# Mutations at the interface between an antibody Fv and SdhE

Target, the FAD assembly factor SdhE from Pseudomonadota: MSMTDKTESSGAVSDPSPASRAPSRLRWRCRRGMRELDVLLERYLQERYPSAAAAEQQAFEALLDLPDPQLFAYLMRRESPADPEWIHVIDKLTNVDH

Starting Fv: VH: EVQLVQSGAEVKKPGASVKVSCKASGYTIDMKLMHWVRQAPGQGLEWIGYILPMFGITTYRRKFQGRVTMTADTSTSTVYMELSSLRSEDTAVYYCARIGLYSNDDDGDYWGQGTLVTVSS VL: DVQVTQSPSSLSASVGDRVTITCRSSQSIDYSSGGATLSWYLHKPGKAPQLLIYEISNRYSGVPDRFSGSGSGTDFTLTISSLQPEDFATYYCQQSTLYTSTFGQGTKVEIK

Predicted complex (target, then binder):
Amino acid sequence: MSMTDKTESSGAVSDPSPASRAPSRLRWRCRRGMRELDVLLERYLQERYPSAAAAEQQAFEALLDLPDPQLFAYLMRRESPADPEWIHVIDKLTNVDH
Amino acid sequence: EVQLVQSGAEVKKPGASVKVSCKASGYTIDMKLMHWVRQAPGQGLEWIGYILPMFGITTYRRKFQGRVTMTADTSTSTVYMELSSLRSEDTAVYYCARIGLYSNDDDGDYWGQGTLVTVSS
Amino acid sequence: DVQVTQSPSSLSASVGDRVTITCRSSQSIDYSSGGATLSWYLHKPGKAPQLLIYEISNRYSGVPDRFSGSGSGTDFTLTISSLQPEDFATYYCQQSTLYTSTFGQGTKVEIK
Repeated sequence: MSMTDKTESSGAVSDPSPASRAPSRLRWRCRRGMRELDVLLERYLQERYPSAAAAEQQAFEALLDLPDPQLFAYLMRRESPADPEWIHVIDKLTNVDH
Repeated sequence: EVQLVQSGAEVKKPGASVKVSCKASGYTIDMKLMHWVRQAPGQGLEWIGYILPMFGITTYRRKFQGRVTMTADTSTSTVYMELSSLRSEDTAVYYCARIGLYSNDDDGDYWGQGTLVTVSS
Repeated sequence: DVQVTQSPSSLSASVGDRVTITCRSSQSIDYSSGGATLSWYLHKPGKAPQLLIYEISNRYSGVPDRFSGSGSGTDFTLTISSLQPEDFATYYCQQSTLYTSTFGQGTKVEIK
């Protein structure tokens, strides 16, 4: 006799979503000591990072490894990275909400 | 010698809109947040929102969402705040400001002189 | 939005008094290092607000050392160790978390 009861799992565990409880490391990497850069990075981390695809998340994290002058040059469109995924993240960092 | 100079006082009727300007000198506005703060008579300071001029990126306090629009013209070093559907409780002095210092103190804290907007029927 | 509430809403004091003003936020505003973007402003009628303290306890340039700030989590304090005649004003705490901001309702300090 196959009996299918609903799982009583507590699989409704609390959501460890990175954005709602953004890991300390990501937040630290977003607070770089340049107020306006920090706002752009923290806004992205709060609003877009949690729902971004893994490739976009990895690209954002890679951009955080850049020195501030280089990241700033990309954001101001003075330079363009070669990686299309980096270009995509930079566009998201500077876009107004849809 | 950073200066923020705002447009003059305005008198408006309920339901109208007002657009206040803030002209900056002594720095390049492009990558510096500009905040707007108001004070109604007998009330405290109320943060409205900010704009990052180069990208037109804005954040507004939730109570103003849908009624406020901030814009910037980097070629004239001017930021604008427009408030629509005016009510009598929008009567206030409106300030533009560079605020929110971090551990990096290089820029300082600067406020415009304020613009009185009066909404009366 | 994070709300901040000041206490008291007004007080009367004499020159030389120690004055304490508190600010409470609706949720912890600490950021990753245990600090917070909490500032204190002085505001006099007809003048723009003036920054006193930023990041909880740092005095802004030119601010006398009788002004000090402290606190953590949800509870923050501005202290004026010896009130001077020029200190009659309304004081505001201001918080910034992530990328938004709010001011407290203000504390009016009047001479007795």

Heavy- and light-chain residues carry the prefixes H: and L:, target residues carry none, and numbering is sequential along each chain. All structures and binding effects described here were predicted by computation, not measured.

The site centred on the SdhE helix spanning Arg35 to Gln46, where charged side chains surrounded the hydrophobic Val39 and Leu40. In the starting model, the heavy chain lay along this helix and reached Phe72, Met76 and Thr94, while the light chain met Trp28 and the region around Glu42. Each mutant was compared with its parent, the best design up to that point.

## CDR-H1, CDR-H3 and the light-chain loops

Following mutation of H:leucine 33 to tryptophan, the Fv was predicted to bind less tightly. H:Leu33 had rested against Glu36 and hydrogen-bonded to it through its backbone. The mutant could not be placed reliably, possibly because an indole ring needed more room than this close approach allowed.

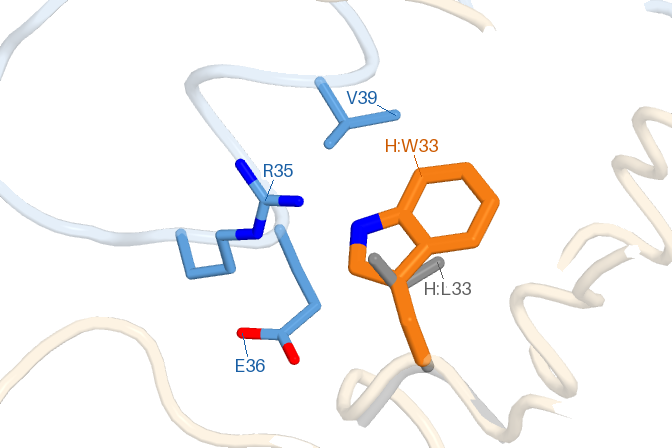
H:leucine 33 (gray) to tryptophan (orange), overlaid on the parent's pose, with target Arg35, Glu36 and Val39 in blue. Here and below, any dashes link polar atoms that lie close in one sampled model; the text goes by what most predictions agree on, which may be fewer bonds.

Changing H:tyrosine 102 to glutamate was predicted to be neutral for binding, and the parent was kept. Packing against Arg35 and Asp38 disappeared, as did hydrogen bonds from H:Gly100 and L:Tyr99. New contacts of H:Phe55 with Leu40 and H:Leu101 with Arg35 may have compensated.

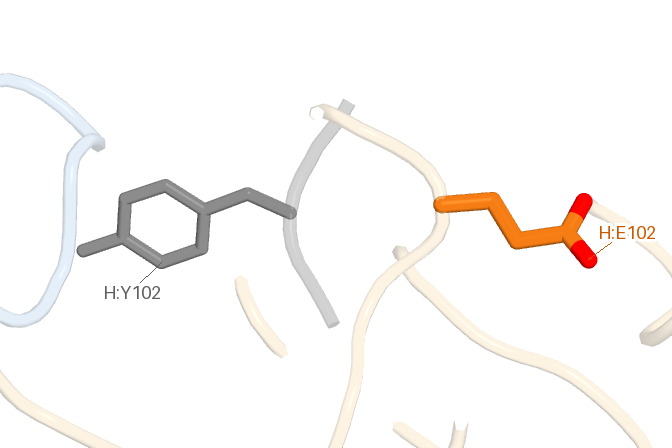
H:tyrosine 102 to glutamate in the mutant's pose, with no target residue near enough to draw.

With H:leucine 101 to tyrosine and L:serine 32 to leucine, modelled binding moved upward, and this mutant became the parent. H:Tyr101 packed against Arg35, whereas the leucine had lacked a stable partner, and L:Leu32 offered Trp28 a larger nonpolar surface than serine had. The Fv shifted, bringing L:Leu98 onto Asp38 and Val39. Aromatic rings pair well with arginine, but neither mutation could be credited separately.

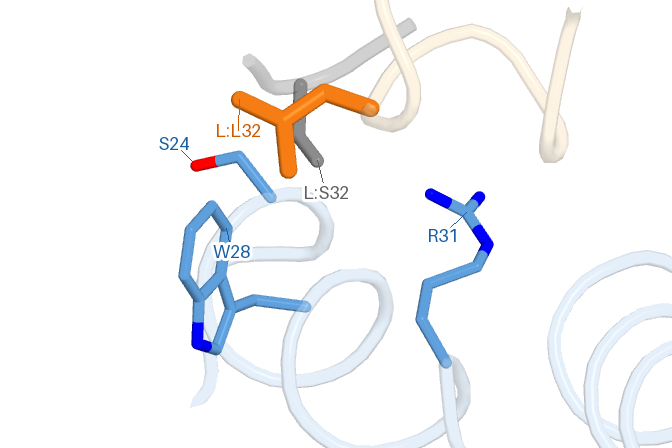
L:serine 32 to leucine, with target Ser24, Trp28 and Arg31.

After H:methionine 31 was changed to phenylalanine, the Fv was expected to bind more tightly, and the mutation was carried forward. Methionine had touched Phe72 and Met76; the ring reached Met34, Glu36, Leu40 and Phe72. It probably filled this largely hydrophobic space between target helices more completely.

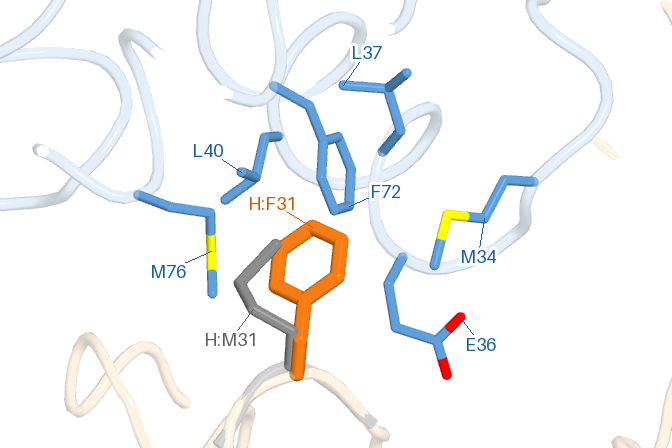
H:methionine 31 to phenylalanine, with target Met34, Glu36, Leu40, Phe72 and Met76.

Applied together, L:tyrosine 31 to arginine and L:leucine 98 to phenylalanine were predicted to be strongly detrimental to binding. L:Tyr31 had made no consistent contact, whereas L:Leu98 had fitted among Arg35, Asp38, Val39 and Glu42. No dependable pose emerged. The ring may have crowded the helix, or the added charge may have been repelled by target arginines.

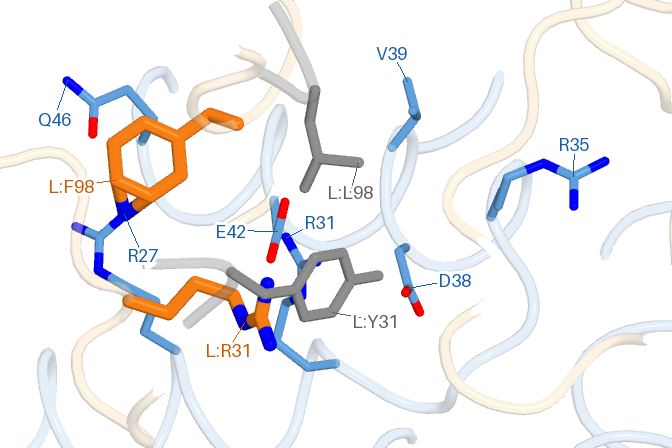
L:tyrosine 31 to arginine and L:leucine 98 to phenylalanine, with target Arg27, Arg31, Arg35, Asp38, Val39 and Glu42.

## CDR-H2 and the surface around Leu40

Computed binding moved downward when H:phenylalanine 55 was mutated to asparagine. The ring had bridged Leu40 and Thr94, but the amide lay against Val96 instead, and neighbouring H:Met54 left Met76 for Thr94. A small polar side chain apparently covered this surface less well.

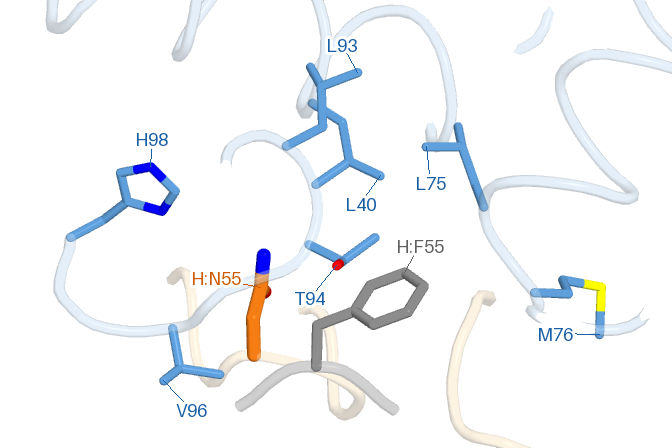
H:phenylalanine 55 to asparagine, with target Leu40, Met76, Thr94 and Val96.

Following H:phenylalanine 55 to serine with H:tyrosine 102 to phenylalanine, the Fv was predicted to bind less tightly. Serine only grazed Leu40 and the Thr94 region, position H:102 lost its marginal contact with Arg35, and the pose changed. Removal of the H:55 ring was a plausible cause, given the asparagine result, although this pair did not isolate it.

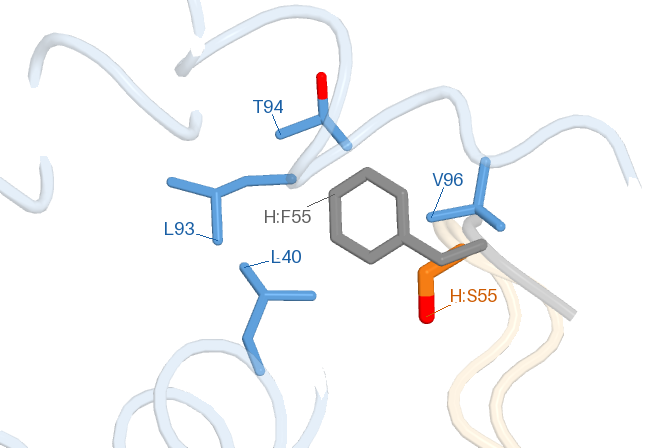
H:phenylalanine 55 to serine in the mutant's pose, with target Leu40, Leu93, Thr94 and Val96.

Shortening H:leucine 52 to alanine was predicted to harm binding severely. Leucine had packed against Glu36 and Leu40, and without it the Fv had no well-defined placement. A methyl group was probably too short to reach the helix.

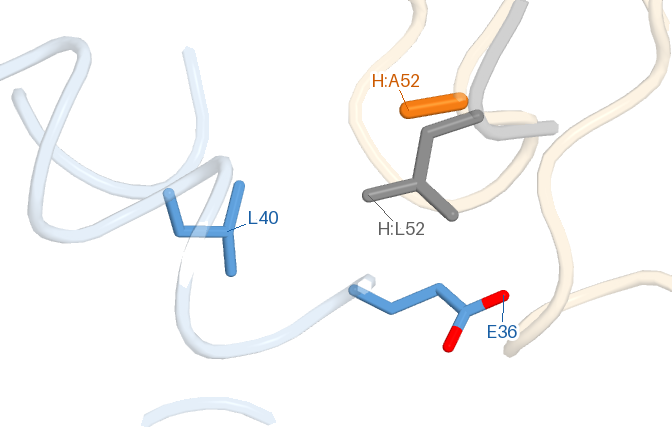
H:leucine 52 to alanine, overlaid on the parent's pose, with target Glu36 and Leu40.

## Loops facing Trp28 to Leu40

After L:leucine 32 to histidine and L:threonine 37 to proline, modelled binding fell sharply. Histidine retained Trp28, added Arg29 and formed a main-chain hydrogen bond with Arg31, while proline lost threonine's glancing contact with Arg35. The Fv moved, separating L:Leu98 from Val39. These contacts did not explain so large a loss; proline may have distorted the loop.

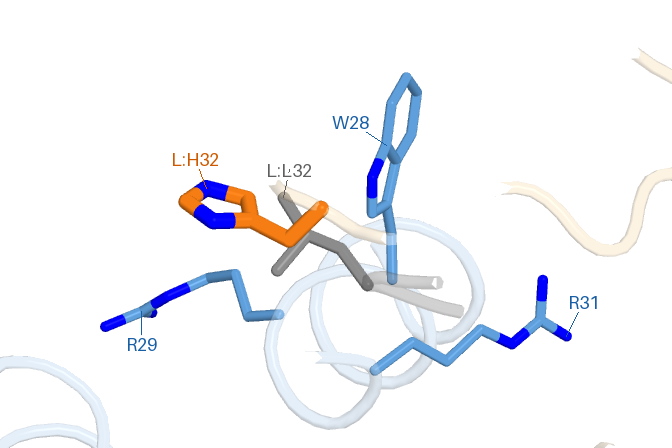
L:leucine 32 to histidine in the mutant's pose, with target Trp28, Arg29 and Arg31.

With H:leucine 33 to tyrosine and H:tyrosine 50 to tryptophan, the Fv was expected to bind far less tightly. H:Leu33 had engaged Glu36 and H:Tyr50 had brushed Val39, but the mutant gave no trustworthy pose. Both side chains grew, suggesting crowding, as with tryptophan at H:33.

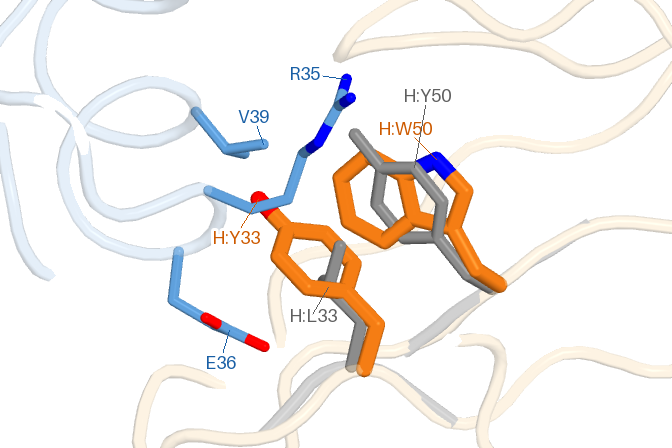
H:leucine 33 to tyrosine and H:tyrosine 50 to tryptophan, overlaid on the parent's pose, with target Arg35, Glu36 and Val39.

Mutating H:tyrosine 101 to arginine was predicted to be detrimental to binding. Packing against Arg35 gave way to hydrogen bonds from the backbones of H:Arg101 and H:Gly100. These apparently did not make up for losing the ring and placing like charges close together.

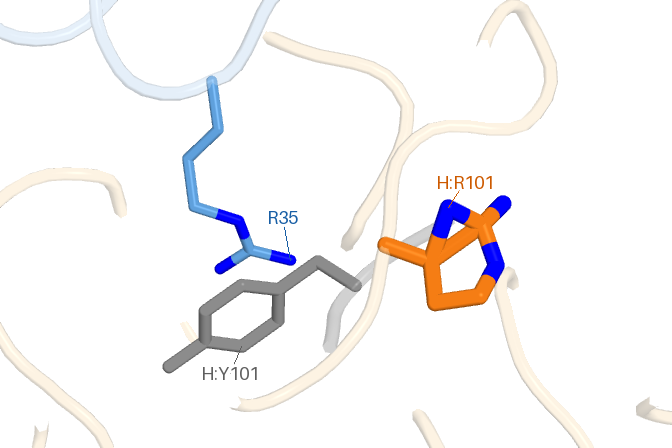
H:tyrosine 101 to arginine, with target Arg35.

In the model, binding dropped steeply after H:leucine 52 to tyrosine. Tyrosine kept Glu36 and Leu40, added Val39 and hydrogen-bonded to the Glu36 backbone, but the Fv was displaced. Together with the alanine result, this suggested a space sized for leucine, where extra contacts could not offset a poor fit.

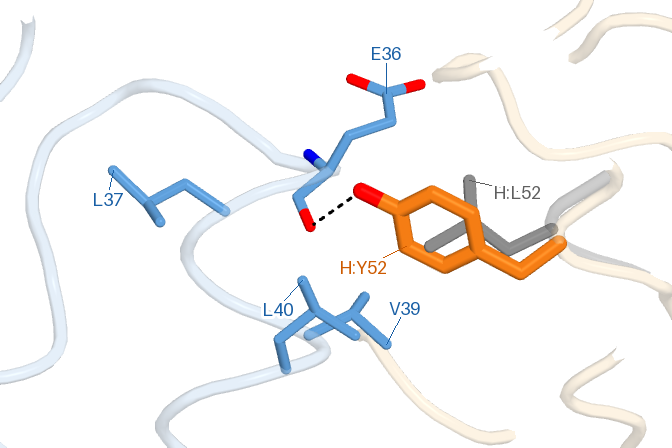
H:leucine 52 to tyrosine in the mutant's pose, with target Glu36, Leu37, Val39 and Leu40.

Following H:serine 103 to tyrosine, the Fv was predicted to bind more tightly, and this mutant became the parent. Neither residue contacted SdhE consistently. However, H:Tyr102 gained a hydrogen bond to Asp38, and the backbones of L:Thr97 and L:Leu98 gained bonds to Arg35. The benefit therefore seemed indirect, perhaps arising from altered loop packing.

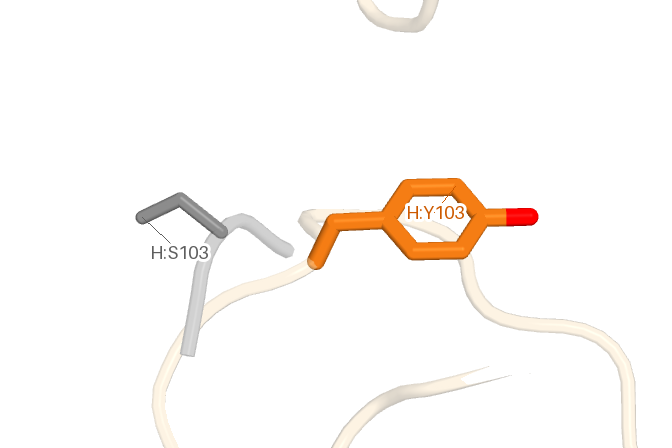
H:serine 103 to tyrosine in the mutant's pose, with no target residue near enough to draw.

Applied to this parent, H:phenylalanine 31 to threonine was predicted to impair binding. Threonine still touched Phe72 and Met76 but no longer reached Met34, Glu36 or Leu40. Its contacts resembled those of the original methionine, supporting the idea that the ring helped by spanning both surfaces.

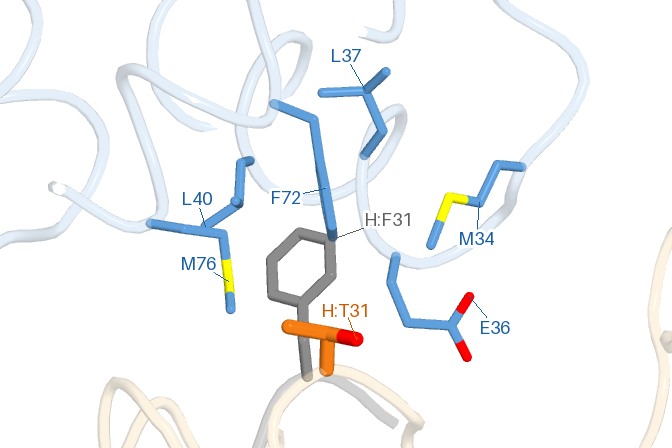
H:phenylalanine 31 to threonine, with target Met34, Glu36, Leu40, Phe72 and Met76.

## CDR-L3 and the heavy-chain loops

Modelled binding moved neither up nor down appreciably after L:leucine 98 to isoleucine, so leucine was retained. The isomer preserved the backbone bond to Arg35 and the packing with Arg35, Asp38 and Glu42, exchanging Arg31 for Val39. Either aliphatic shape seemed to fit.

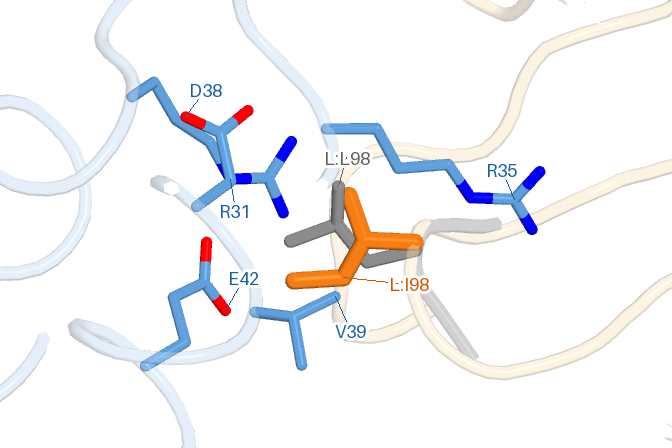
L:leucine 98 to isoleucine, with target Arg31, Arg35, Asp38, Val39 and Glu42.

With H:phenylalanine 55 to tyrosine and L:tyrosine 99 to phenylalanine, the Fv was expected to bind about as tightly as the parent, which was kept. Both rings held their packing. A hydrogen bond to the Leu75 backbone appeared at H:55, while that from L:99 to Glu42 vanished. Either the hydroxyls mattered little or their effects cancelled.

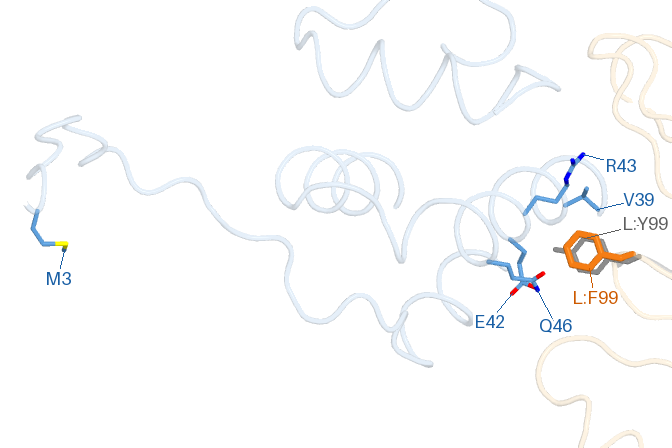
L:tyrosine 99 to phenylalanine, with target Val39, Glu42, Arg43 and Gln46.

Changing H:asparagine 104 to aspartate was predicted to be unfavorable for binding. Asparagine had hydrogen-bonded to the Gly33 backbone, which aspartate scarcely touched. The amide probably donated a hydrogen to the carbonyl, something a carboxylate cannot do.

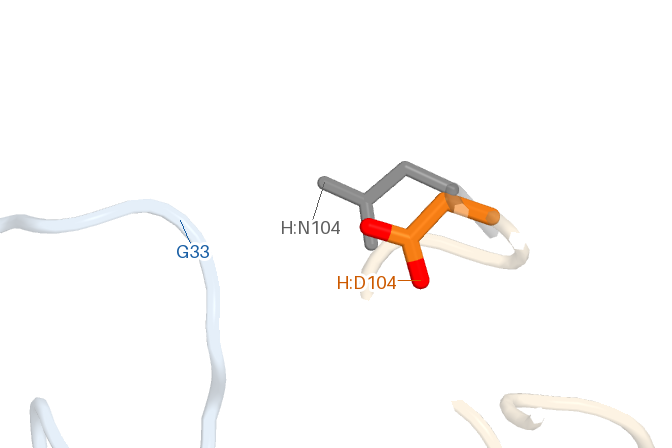
H:asparagine 104 to aspartate, with target Gly33.

Computed binding moved far downward after L:threonine 97 to isoleucine. The backbone bond from L:97 to Arg35 was lost, and L:Leu98 also released that arginine, which gained a bond to the H:Ile99 backbone. The threonine side chain may have held CDR-L3 in the shape needed to receive Arg35.

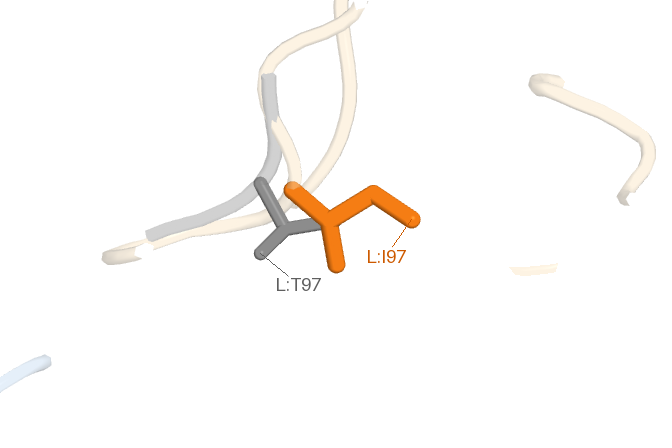
L:threonine 97 to isoleucine in the mutant's pose, with no target residue near enough to draw.

## The interface as a whole

The best design carried H:Phe31, H:Tyr101, H:Tyr103 and L:Leu32. Its predicted binding was far better than that of the starting Fv, and its interface was modelled with confidence.

Final Fv: VH: EVQLVQSGAEVKKPGASVKVSCKASGYTIDFKLMHWVRQAPGQGLEWIGYILPMFGITTYRRKFQGRVTMTADTSTSTVYMELSSLRSEDTAVYYCARIGYYYNDDDGDYWGQGTLVTVSS VL: DVQVTQSPSSLSASVGDRVTITCRSSQSIDYLSGGATLSWYLHKPGKAPQLLIYEISNRYSGVPDRFSGSGSGTDFTLTISSLQPEDFATYYCQQSTLYTSTFGQGTKVEIK

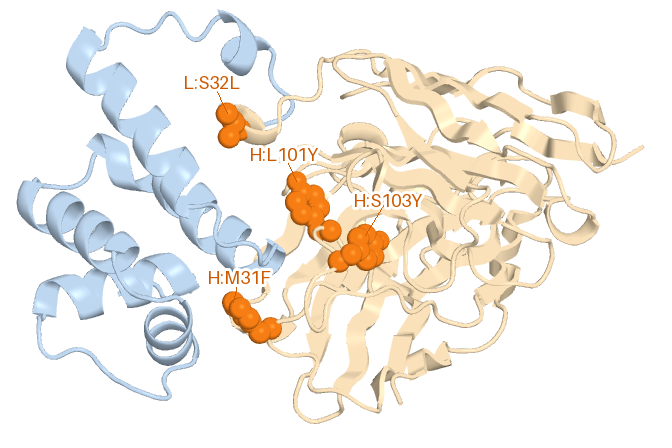
The final complex, with SdhE pale blue, the Fv pale orange and side chains that differ from the start as orange spheres.

Around Glu36 and Leu40, the predictions favored closely fitted hydrophobic side chains: phenylalanine at H:31 reaching across to Phe72 and Met76, leucines at H:33 and H:52, and an aromatic ring at H:55. Around Arg35, they favored tyrosine at H:101 and backbone hydrogen bonds from CDR-L3, with threonine at L:97 and leucine or isoleucine at L:98. Asparagine at H:104 suited the Gly33 backbone, and a ring at L:99 covered Val39, Glu42 and Arg43. Tyrosine at H:103 appeared to help indirectly, whereas the separate value of L:Leu32 remained unknown.

The predictions argued against bulky aromatics at H:33, a much smaller or larger residue at H:52, and small polar residues at H:31 or H:55. They also disfavored arginine at H:101, aspartate at H:104 and isoleucine at L:97. Arginine at L:31 with phenylalanine at L:98, and histidine at L:32 with proline at L:37, were strongly disfavored, although only tested as pairs.